# Substitutions in an antibody against a TNase-like protein

The target is a TNase-like domain-containing protein from Alphaproteobacteria.

Target sequence: MAACSAERDIGPEPVTEIVWFDGDSGAINGVDFRLADVDAPETGPLKSRGGAQCENERARGFAAKKFMMDATSSASIRITQSIGADRYDREIIRIEVNGEDLAQLGVSAGHLAPWPHRGSKALKAKPDWCK

Starting antibody Fv, with the heavy (H:) and light (L:) chains each numbered sequentially: VH: EVQLQESGPSLVKPSQTLSLTCSVTGDSVTRDSWSWIRKFPGNKLEYMGYIHKSGSTYYHPSLKSRISITRDTSKNQYYLQLNSVTTEDTATYYCARQTLDYWGQGTSVTVSS VL: DIVLTQSPATLSVTPGDSVSLSCRASQSVNDRLHWYQQKSHESPRLLIKYASTLESGIPSRFSGSGSGTDFTLSINSVETEDFGMYFCQQRFRGPLTFGGGTKLEIK

The two are predicted to dock like this:
């Protein structure tokens, strides 16, 4: 029964507040989330723990964040999947904006890269945003 | 061990700004996320908001127009500002790590003429 | 908003009794339900996270159970230091909300 932990869409959630922290994570009404199965460039200071590995990555990270803010600022937003919580107390989710999957929009726009997971395990290496 | 300590005035007049400081030791205000919670007379708790380690903030919708949470990395402190207070803002104010595993001792604030 | 209803409002017991405190959510919060203890003139203390995981340093007489909408905090053999307020909190859907509390007091 491996699929029992995956939670199907419970319908549109009223969005009174959505805050983006970077291109793949934020908070919806005060609940931290991360987009499932994608990676965004890091926005943190170079050489810091969890930060960008180069200035270009950092610049791309802020561009990804702006893309997400713009894409959700005047949109109909729906949480379509809630997979579970990660070790950082974030809900792992998929989101639709105006009927289109937001993670996929980000990948198509070049702001996100696929990073598929099975549960908590990454199926391939974290994308390299500095090449 | 993480420790948090609130400081600020215990009495504020209506229409003024309530300003509180949380001093953090044992962790960095930029490494984790930090919350403000208040407890009204009658034991009602309200989650007011937090500052994320990235610097982004979240505010409870009922407070959004008059609340501000900021931080100072050089002092390892974060702050609450609540503008235009009324007597209904009388409460004990707590700072806490965002996961609510560490809390300050709380500071009682009365809003009164 | 998800409303958490705690019952009873007050529970009077003698040390040594075993008790159960209820928290009921107005809609499912999965297992993102947490329990806090607050004694007089103290700050809240995290007891149980994710419905049933005991926080480090909390005595094993405390336990939590439930998922979805119905949750229970149990105290096996109440000690004098356990008297005070108990709050549940959900962190599944914002805004984050607390229950109204249960006062555990000496009979």
């Amino acid at each position: 029964m491996a699929a029992c932990s995956a939670e199907r869409d419970i319908g549109p959630e009223p969005v009174t507040e959505i805050v983006w922290f970077d291109g793949d994570s934020g908070a919806i009404n005060g609940v931290d989330f991360r987009l499932a199965d994608v990676d965004a460039p890091e926005t943190g200071p170079l050489k810091s723990r969890g930060g960008a590995q180069c200035e270009n990555e950092r610049a791309r990270g802020f561009a990804a964040k702006k893309f997400m803010m713009d894409a959700t600022s005047s949109a109909s937003i729906r949480i379509t999947q809630s997979i579970g919580a990660d070790r950082y107390d974030r809900e792992i989710i998929r989101i639709e904006v105006n009927g289109e999957d937001l993670a996929q929009l980000g990948v198509s726009a070049g702001h996100l890269a696929p990073w598929p997971h099975r549960g908590s395990k990454a199926l391939k290496a974290k994308p390299d945003w500095c090449k | 061990e993480v420790q948090l300590q609130e400081s600020g005035p215990s009495l504020v007049k209506p229409s003024q700004t309530l300003s509180l400081t949380c001093s953090v030791t044992g962790d960095s205000v930029t490494r984790d996320s930090w919350s403000w919670i208040r407890k009204f007379p009658g034991n009602k708790l309200e989650y007011m908001g937090y500052i994320h380690k990235s610097g982004s903030t979240y505010y409870h919708p009922s407070l959004k127009s008059r609340i501000s949470i900021t931080r100072d990395t050089s002092k390892n402190q974060y702050y609450l500002q609540l503008n235009s207070v009324t007597t209904e803002d009388t409460a004990t104010y707590y700072c806490a790590r965002q996961t609510l595993d560490y809390w300050g001792q709380g500071t009682s604030v009365t809003v009164s003429s | 908003d998800i409303v958490l209803t705690q019952s009873p409002a007050t529970l009077s017991v003698t040390p040594g009794d075993s008790v159960s405190l209820s928290c009921r959510a107005s809609q499912s919060v999965n297992d993102r339900l947490h329990w806090y203890q607050q004694k007089s003139h103290e700050s809240p203390r995290l007891l149980i996270k994710y419905a049933s995981t005991l926080e480090s340093g909390i005595p094993s007489r405390f336990s939590g159970s439930g998922s979805g909408t119905d949750f229970t905090l149990s105290i096996n053999s109440v000690e004098t230091e356990d008297f005070g307020m108990y709050f549940c909190q959900q962190r599944f859907r914002g805004p984050l909300t607390f229950g109204g509390g249960t006062k555990l007091e000496i009979k």

Every structure and outcome here comes from a computer model, with nothing measured in an assay.

## H:Y50F + L:R91K

H:Tyr50 rests on the target's Phe21 and Gly30 and hydrogen-bonds to Asp32, while L:Arg91 forms a salt bridge with Asp89. With both replaced, the design ranks better and becomes the best design so far.

H:Phe50 gives up the hydrogen bond but adds contact with Ala27, and L:Lys91 only grazes Val31. A plain ring may suit this nonpolar patch, though neither substitution can be credited separately.

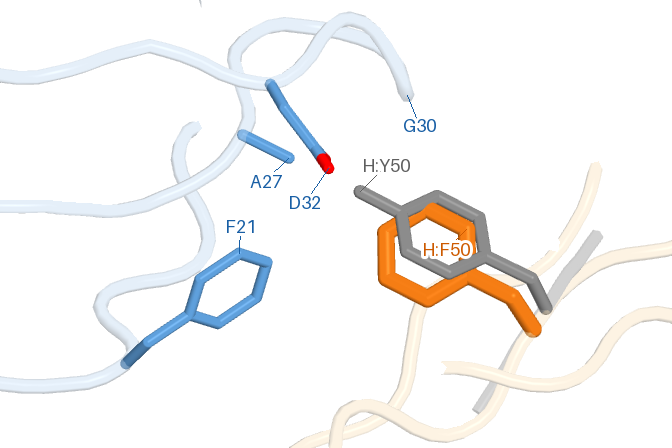
H:Y50F beside target Phe21, Ala27, Gly30 and Asp32, with the old side chain gray, the new one orange and target residues blue. Each close-up shows one of several predicted models, with close polar atoms joined by dashes; the description keeps to bonds found in a majority of the models.

## H:H52Y

H:His52 also lies against the target's Phe21. Tyrosine here is predicted to weaken binding greatly. The model cannot place the antibody with confidence, perhaps because the larger ring does not fit.

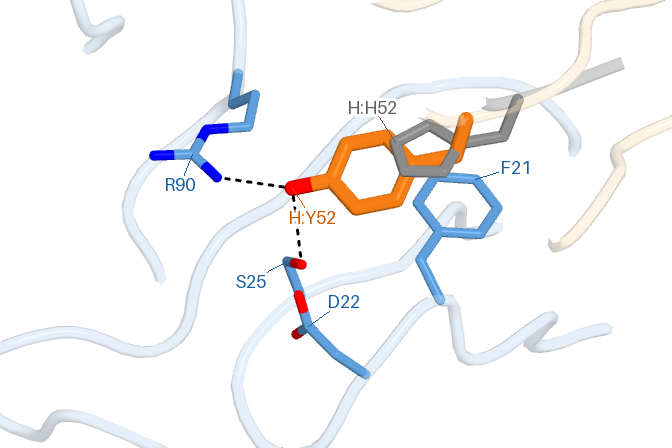
H:H52Y with target Phe21, Asp22, Ser25 and Arg90.

## H:S54W + L:R32H

H:Ser54 touches the target's Phe21, and L:Arg32 pairs with Glu91. Computed binding drops sharply.

H:Trp54 contacts Gly44 instead of Phe21, and L:His32 meets Glu91 with a hydrogen bond and packing in place of the salt bridge. Either the added bulk or the lost charge pair could be responsible.

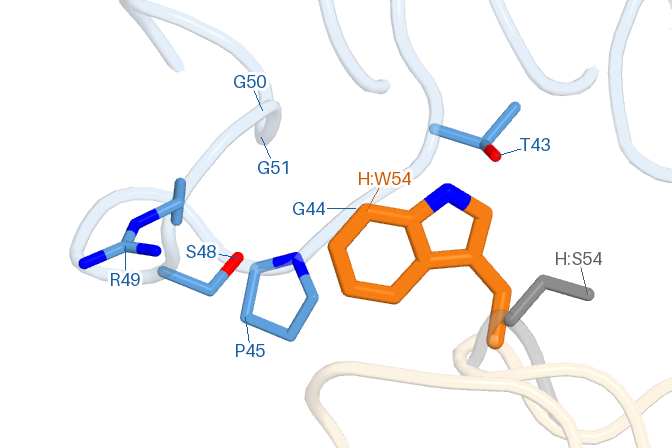
H:S54W near the target stretch from Thr43 to Gly51.

## H:F50Y + H:H52N

H:Phe50 covers the target's Phe21, Ala27 and Gly30, with H:His52 also on Phe21. Restoring the tyrosine while introducing asparagine ranks far worse.

No reliable pose emerges. The starting antibody docks with H:Tyr50, so suspicion leans toward losing the histidine ring, but this pair cannot settle it.

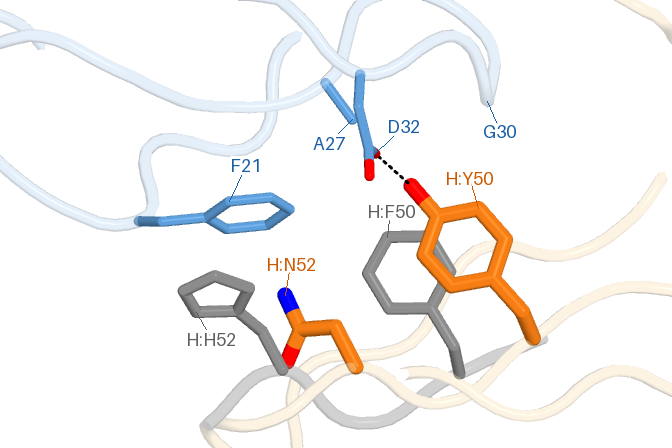
H:F50Y + H:H52N with target Phe21, Ala27, Gly30 and Asp32.

## H:S56N + L:R32L

H:Ser56 sits on the target's Phe21 and hydrogen-bonds to Lys65 and the Trp20 backbone. L:Arg32 holds Glu91. By the model, this design is much less likely to bind.

Its placement is uncertain. Leucine cannot pair with glutamate, a plausible cost, although the asparagine may contribute too.

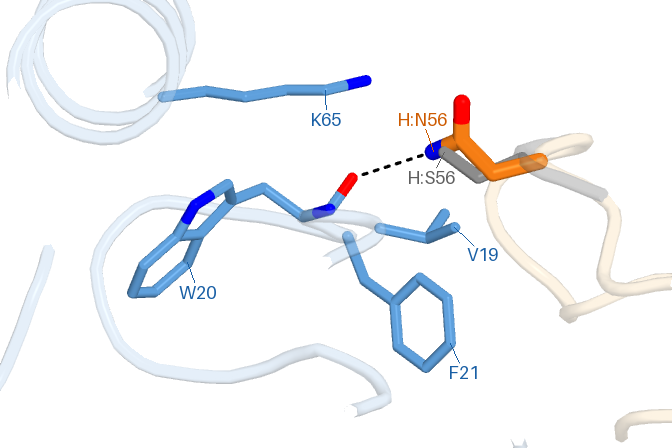
H:S56N with target Val19, Trp20, Phe21 and Lys65.

## H:F50Y + H:S56L + L:R93L + L:G94K

H:Phe50 and H:Ser56 both touch the target's Phe21, and the serine also bonds to Lys65. L:Arg93 forms a salt bridge with Glu13, and L:Gly94 brushes Asn29 and Val31. The combination is predicted to be very harmful.

The model finds no convincing arrangement. Leucine offers Lys65 no polar partner, and lysine may be too large for the glycine's place, but the cause is unresolved.

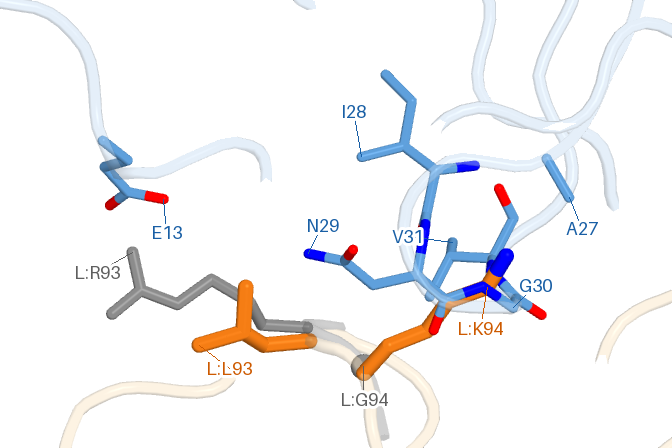
L:R93L + L:G94K laid onto the earlier design's pose, with target Glu13 and Ala27 through Val31.

## H:Y58L

H:Tyr58 lies over the target's loop residues Asn29 and Gly30. Leucine is predicted to strengthen binding, and it joins H:Y50F + L:R91K in the best design so far.

H:Leu58 contacts Phe21 and Gly30, and the antibody shifts. H:Ser28 now reaches Arg49, while H:Thr30 touches Ser48 and bonds to the Arg49 backbone, though some contacts elsewhere disappear. The gain may come from the new pose as much as from leucine's nonpolar packing.

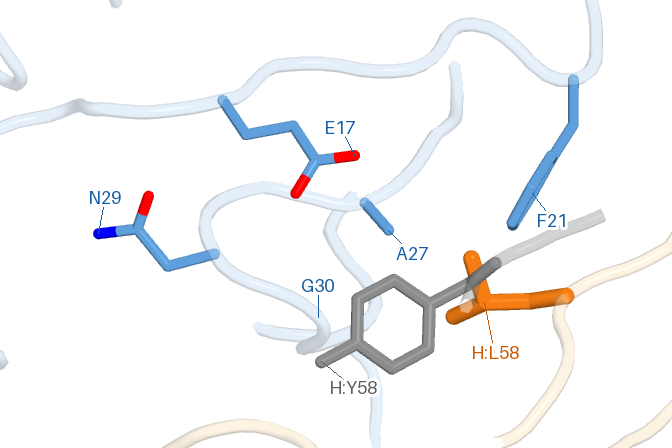
H:Y58L with target Glu17, Phe21, Ala27, Asn29 and Gly30.

## H:F50L + H:S54R + H:L58F + L:G94E

In the shifted pose, H:Phe50 touches the target's Phe21 and Asp32, and H:Leu58 touches Phe21 and Gly30. H:Ser54 bonds to the Phe21 backbone, and L:Gly94 makes a backbone hydrogen bond with Asn29. Changing all four ranks far worse.

There is no dependable pose to inspect. Long, charged side chains may crowd places where small residues approach the target's backbone.

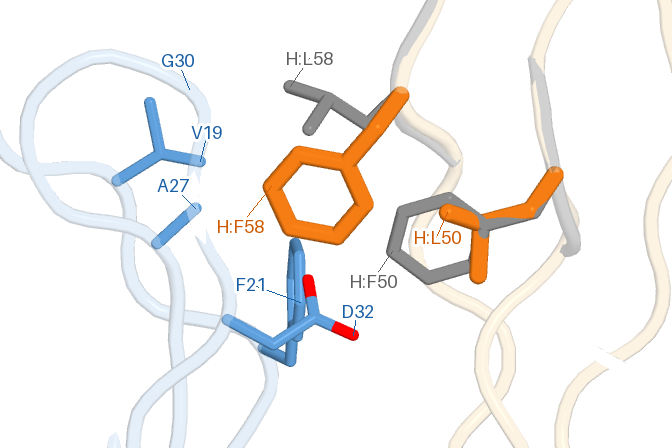
H:L58F + H:F50L laid onto the earlier design's pose, with target Val19, Phe21, Ala27, Gly30 and Asp32.

## L:N30Y + L:D31R

Neither L:Asn30 nor L:Asp31 contacts the target consistently. Computed binding falls steeply when they are replaced.

L:Tyr30 reaches the target's Asp9, L:Arg31 finds no steady partner, and L:Phe92 leaves Glu13. These modest changes do not explain so large a drop.

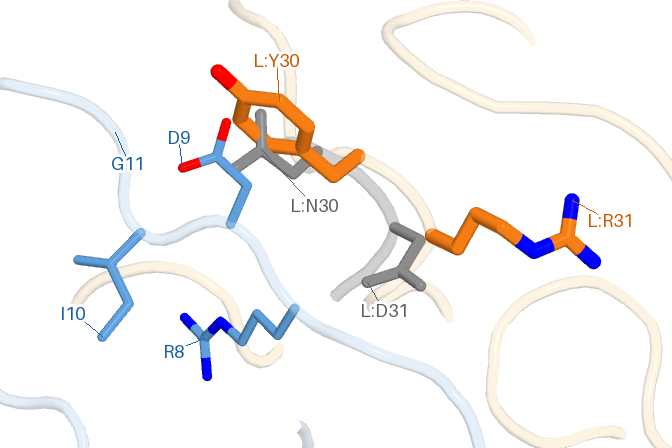
L:N30Y + L:D31R near target Arg8, Asp9, Ile10 and Gly11.

## L:D31G + L:R32Q + L:K91V + L:R93G

L:Asp31 has no steady partner, while L:Arg32, L:Lys91 and L:Arg93 now form salt bridges with the target's Glu91, Asp89 and Glu13, respectively. The model rates this design much less likely to bind.

It no longer docks with confidence. Stripping so much positive charge from opposite an acidic surface is the likely reason, though no single bridge can be blamed.

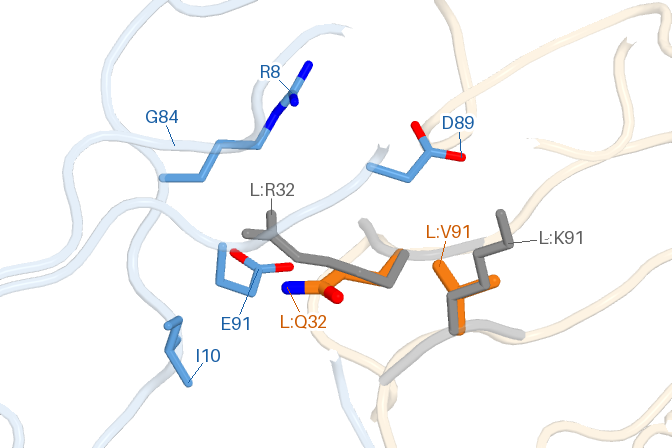
L:R32Q + L:K91V laid onto the earlier design's pose, with target Arg8, Ile10, Gly84, Asp89 and Glu91.

## H:T30N + H:H52N + H:S56G + L:D31E

H:Thr30 contacts the target's Ser48 and Arg49. H:His52 and H:Ser56 lie on Phe21, the serine also bonding to its backbone and to Lys65, and L:Asp31 has no regular contact. Together, the substitutions are predicted to weaken binding substantially.

H:Asn30 keeps the Arg49 backbone bond, H:Asn52 still meets Phe21, and L:Glu31 stays unengaged. H:Gly56 scarcely reaches Phe21 and loses the serine's hydrogen bonds, while H:Gln98 releases Asp32. A looser hold around Phe21 and Lys65 may account for the result.

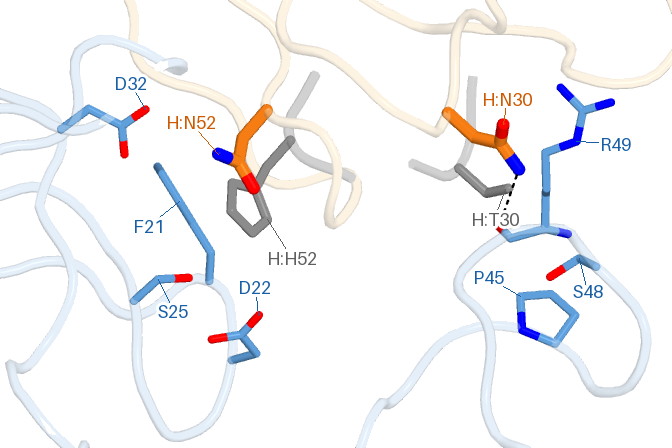
H:T30N + H:H52N with target residues including Phe21, Ser48 and Arg49.

## H:T99Y + L:Y50Q

H:Thr99 rests against the target's Tyr88 and Asp89. L:Tyr50 touches Ala85 and hydrogen-bonds to Asp89. This pair ranks far worse.

H:Tyr99 keeps the same neighbors, but L:Gln50 only skims Ala85 and Asp89. The antibody moves, trading heavy-chain contacts at Ser48 and Arg49 for light-chain contacts at Arg8, Asp9 and Ala85. Losing one tyrosine or making room for the other could drive this.

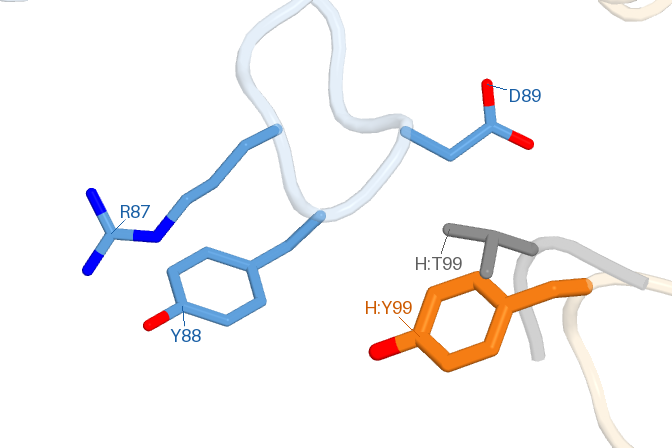
H:T99Y with target Arg87, Tyr88 and Asp89.

## H:Q98R

H:Gln98 hydrogen-bonds to the target's Asp32. Arginine leaves computed binding about the same and is not carried forward.

H:Arg98 forms a salt bridge with Asp32, but H:Phe50 loses that residue, H:Leu58 loses Gly30 and L:Phe92 loses Glu13. The gain and losses may cancel.

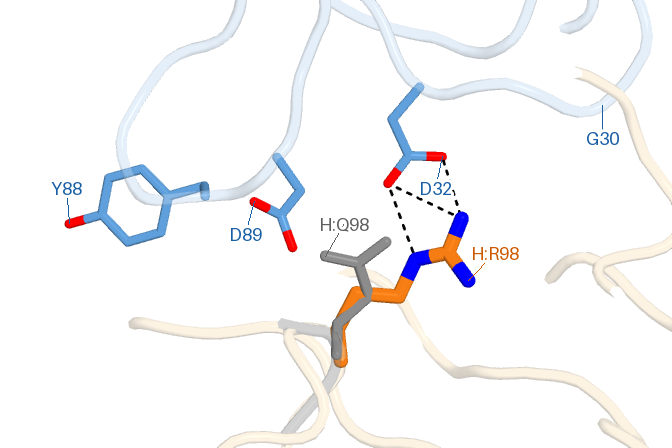
H:Q98R with target Gly30, Asp32, Tyr88 and Asp89.

## H:S56E + H:L58W + H:Q98R + L:R93I

H:Ser56 contacts the target's Phe21 and Lys65, H:Leu58 covers Phe21 and Gly30, H:Gln98 bonds to Asp32, and L:Arg93 pairs with Glu13. Computed binding goes up, and all four substitutions are kept.

H:Glu56 lies along Val19, Phe21 and Lys65, forming a salt bridge with the lysine. H:Trp58 covers Asn29 and Gly30, and H:Arg98 engages Asp32 and the Gly30 backbone. L:Ile93 gives up Glu13 and lightly touches Arg8 and Val31.

The pose shifts again, dropping the H:Ser28 and H:Thr30 contacts but pairing H:Lys64 with Glu17 and L:Lys91 with Asp32. Better charge matching is a plausible explanation, although the credit belongs to the set.

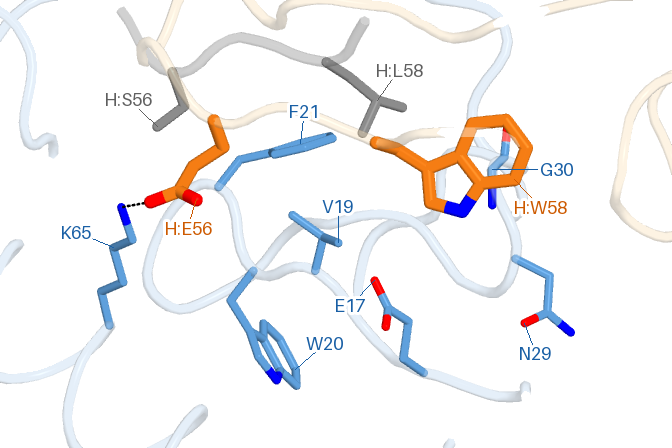
H:S56E + H:L58W with target residues including Val19, Phe21, Asn29, Gly30 and Lys65.

## What this target wants from a binder

The best design overall carries H:Y50F + H:S56E + H:Y58W + H:Q98R + L:R91K + L:R93I. It ranks far better than the start, with a confidently predicted interface.

Final sequence: VH: EVQLQESGPSLVKPSQTLSLTCSVTGDSVTRDSWSWIRKFPGNKLEYMGFIHKSGETWYHPSLKSRISITRDTSKNQYYLQLNSVTTEDTATYYCARRTLDYWGQGTSVTVSS VL: DIVLTQSPATLSVTPGDSVSLSCRASQSVNDRLHWYQQKSHESPRLLIKYASTLESGIPSRFSGSGSGTDFTLSINSVETEDFGMYFCQQKFIGPLTFGGGTKLEIK

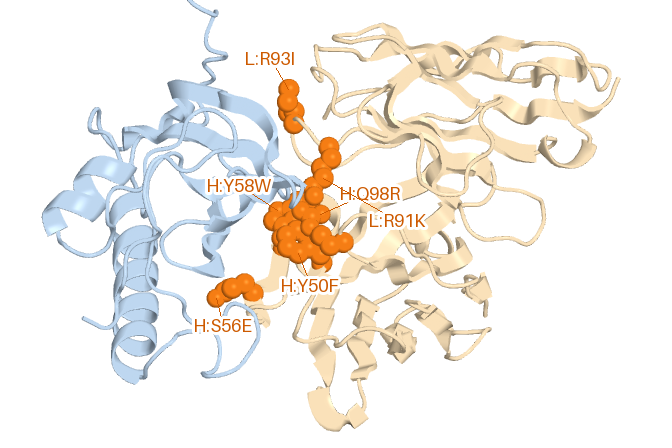
The final complex, with the target pale blue, the antibody pale orange and side chains that differ from the start as orange spheres.

The predictions favor covering the target's Phe21 and Gly30, using rings at H:Phe50 and H:His52 and a hydrophobic side chain at H:58, either leucine or, in the final combination, tryptophan.

Around that patch, they favor complementary charges: H:Glu56 for Lys65, H:Lys64 for Glu17, H:Arg98 for Asp32, L:Lys91 for Asp32 and Asp89, and L:Arg32 for Glu91. L:Tyr50 adds a hydrogen bond to Asp89, and L:Phe92 rests on Glu91. The Glu13 salt bridge appears dispensable. H:Arg31 remains near the target's like-charged Arg49, a possible repulsion left untested.

The clearest thing to avoid is tyrosine at H:52. Designs that enlarge H:Ser54 or L:Gly94, or replace L:Arg32 or L:Tyr50, also rank far worse, though always with other substitutions present.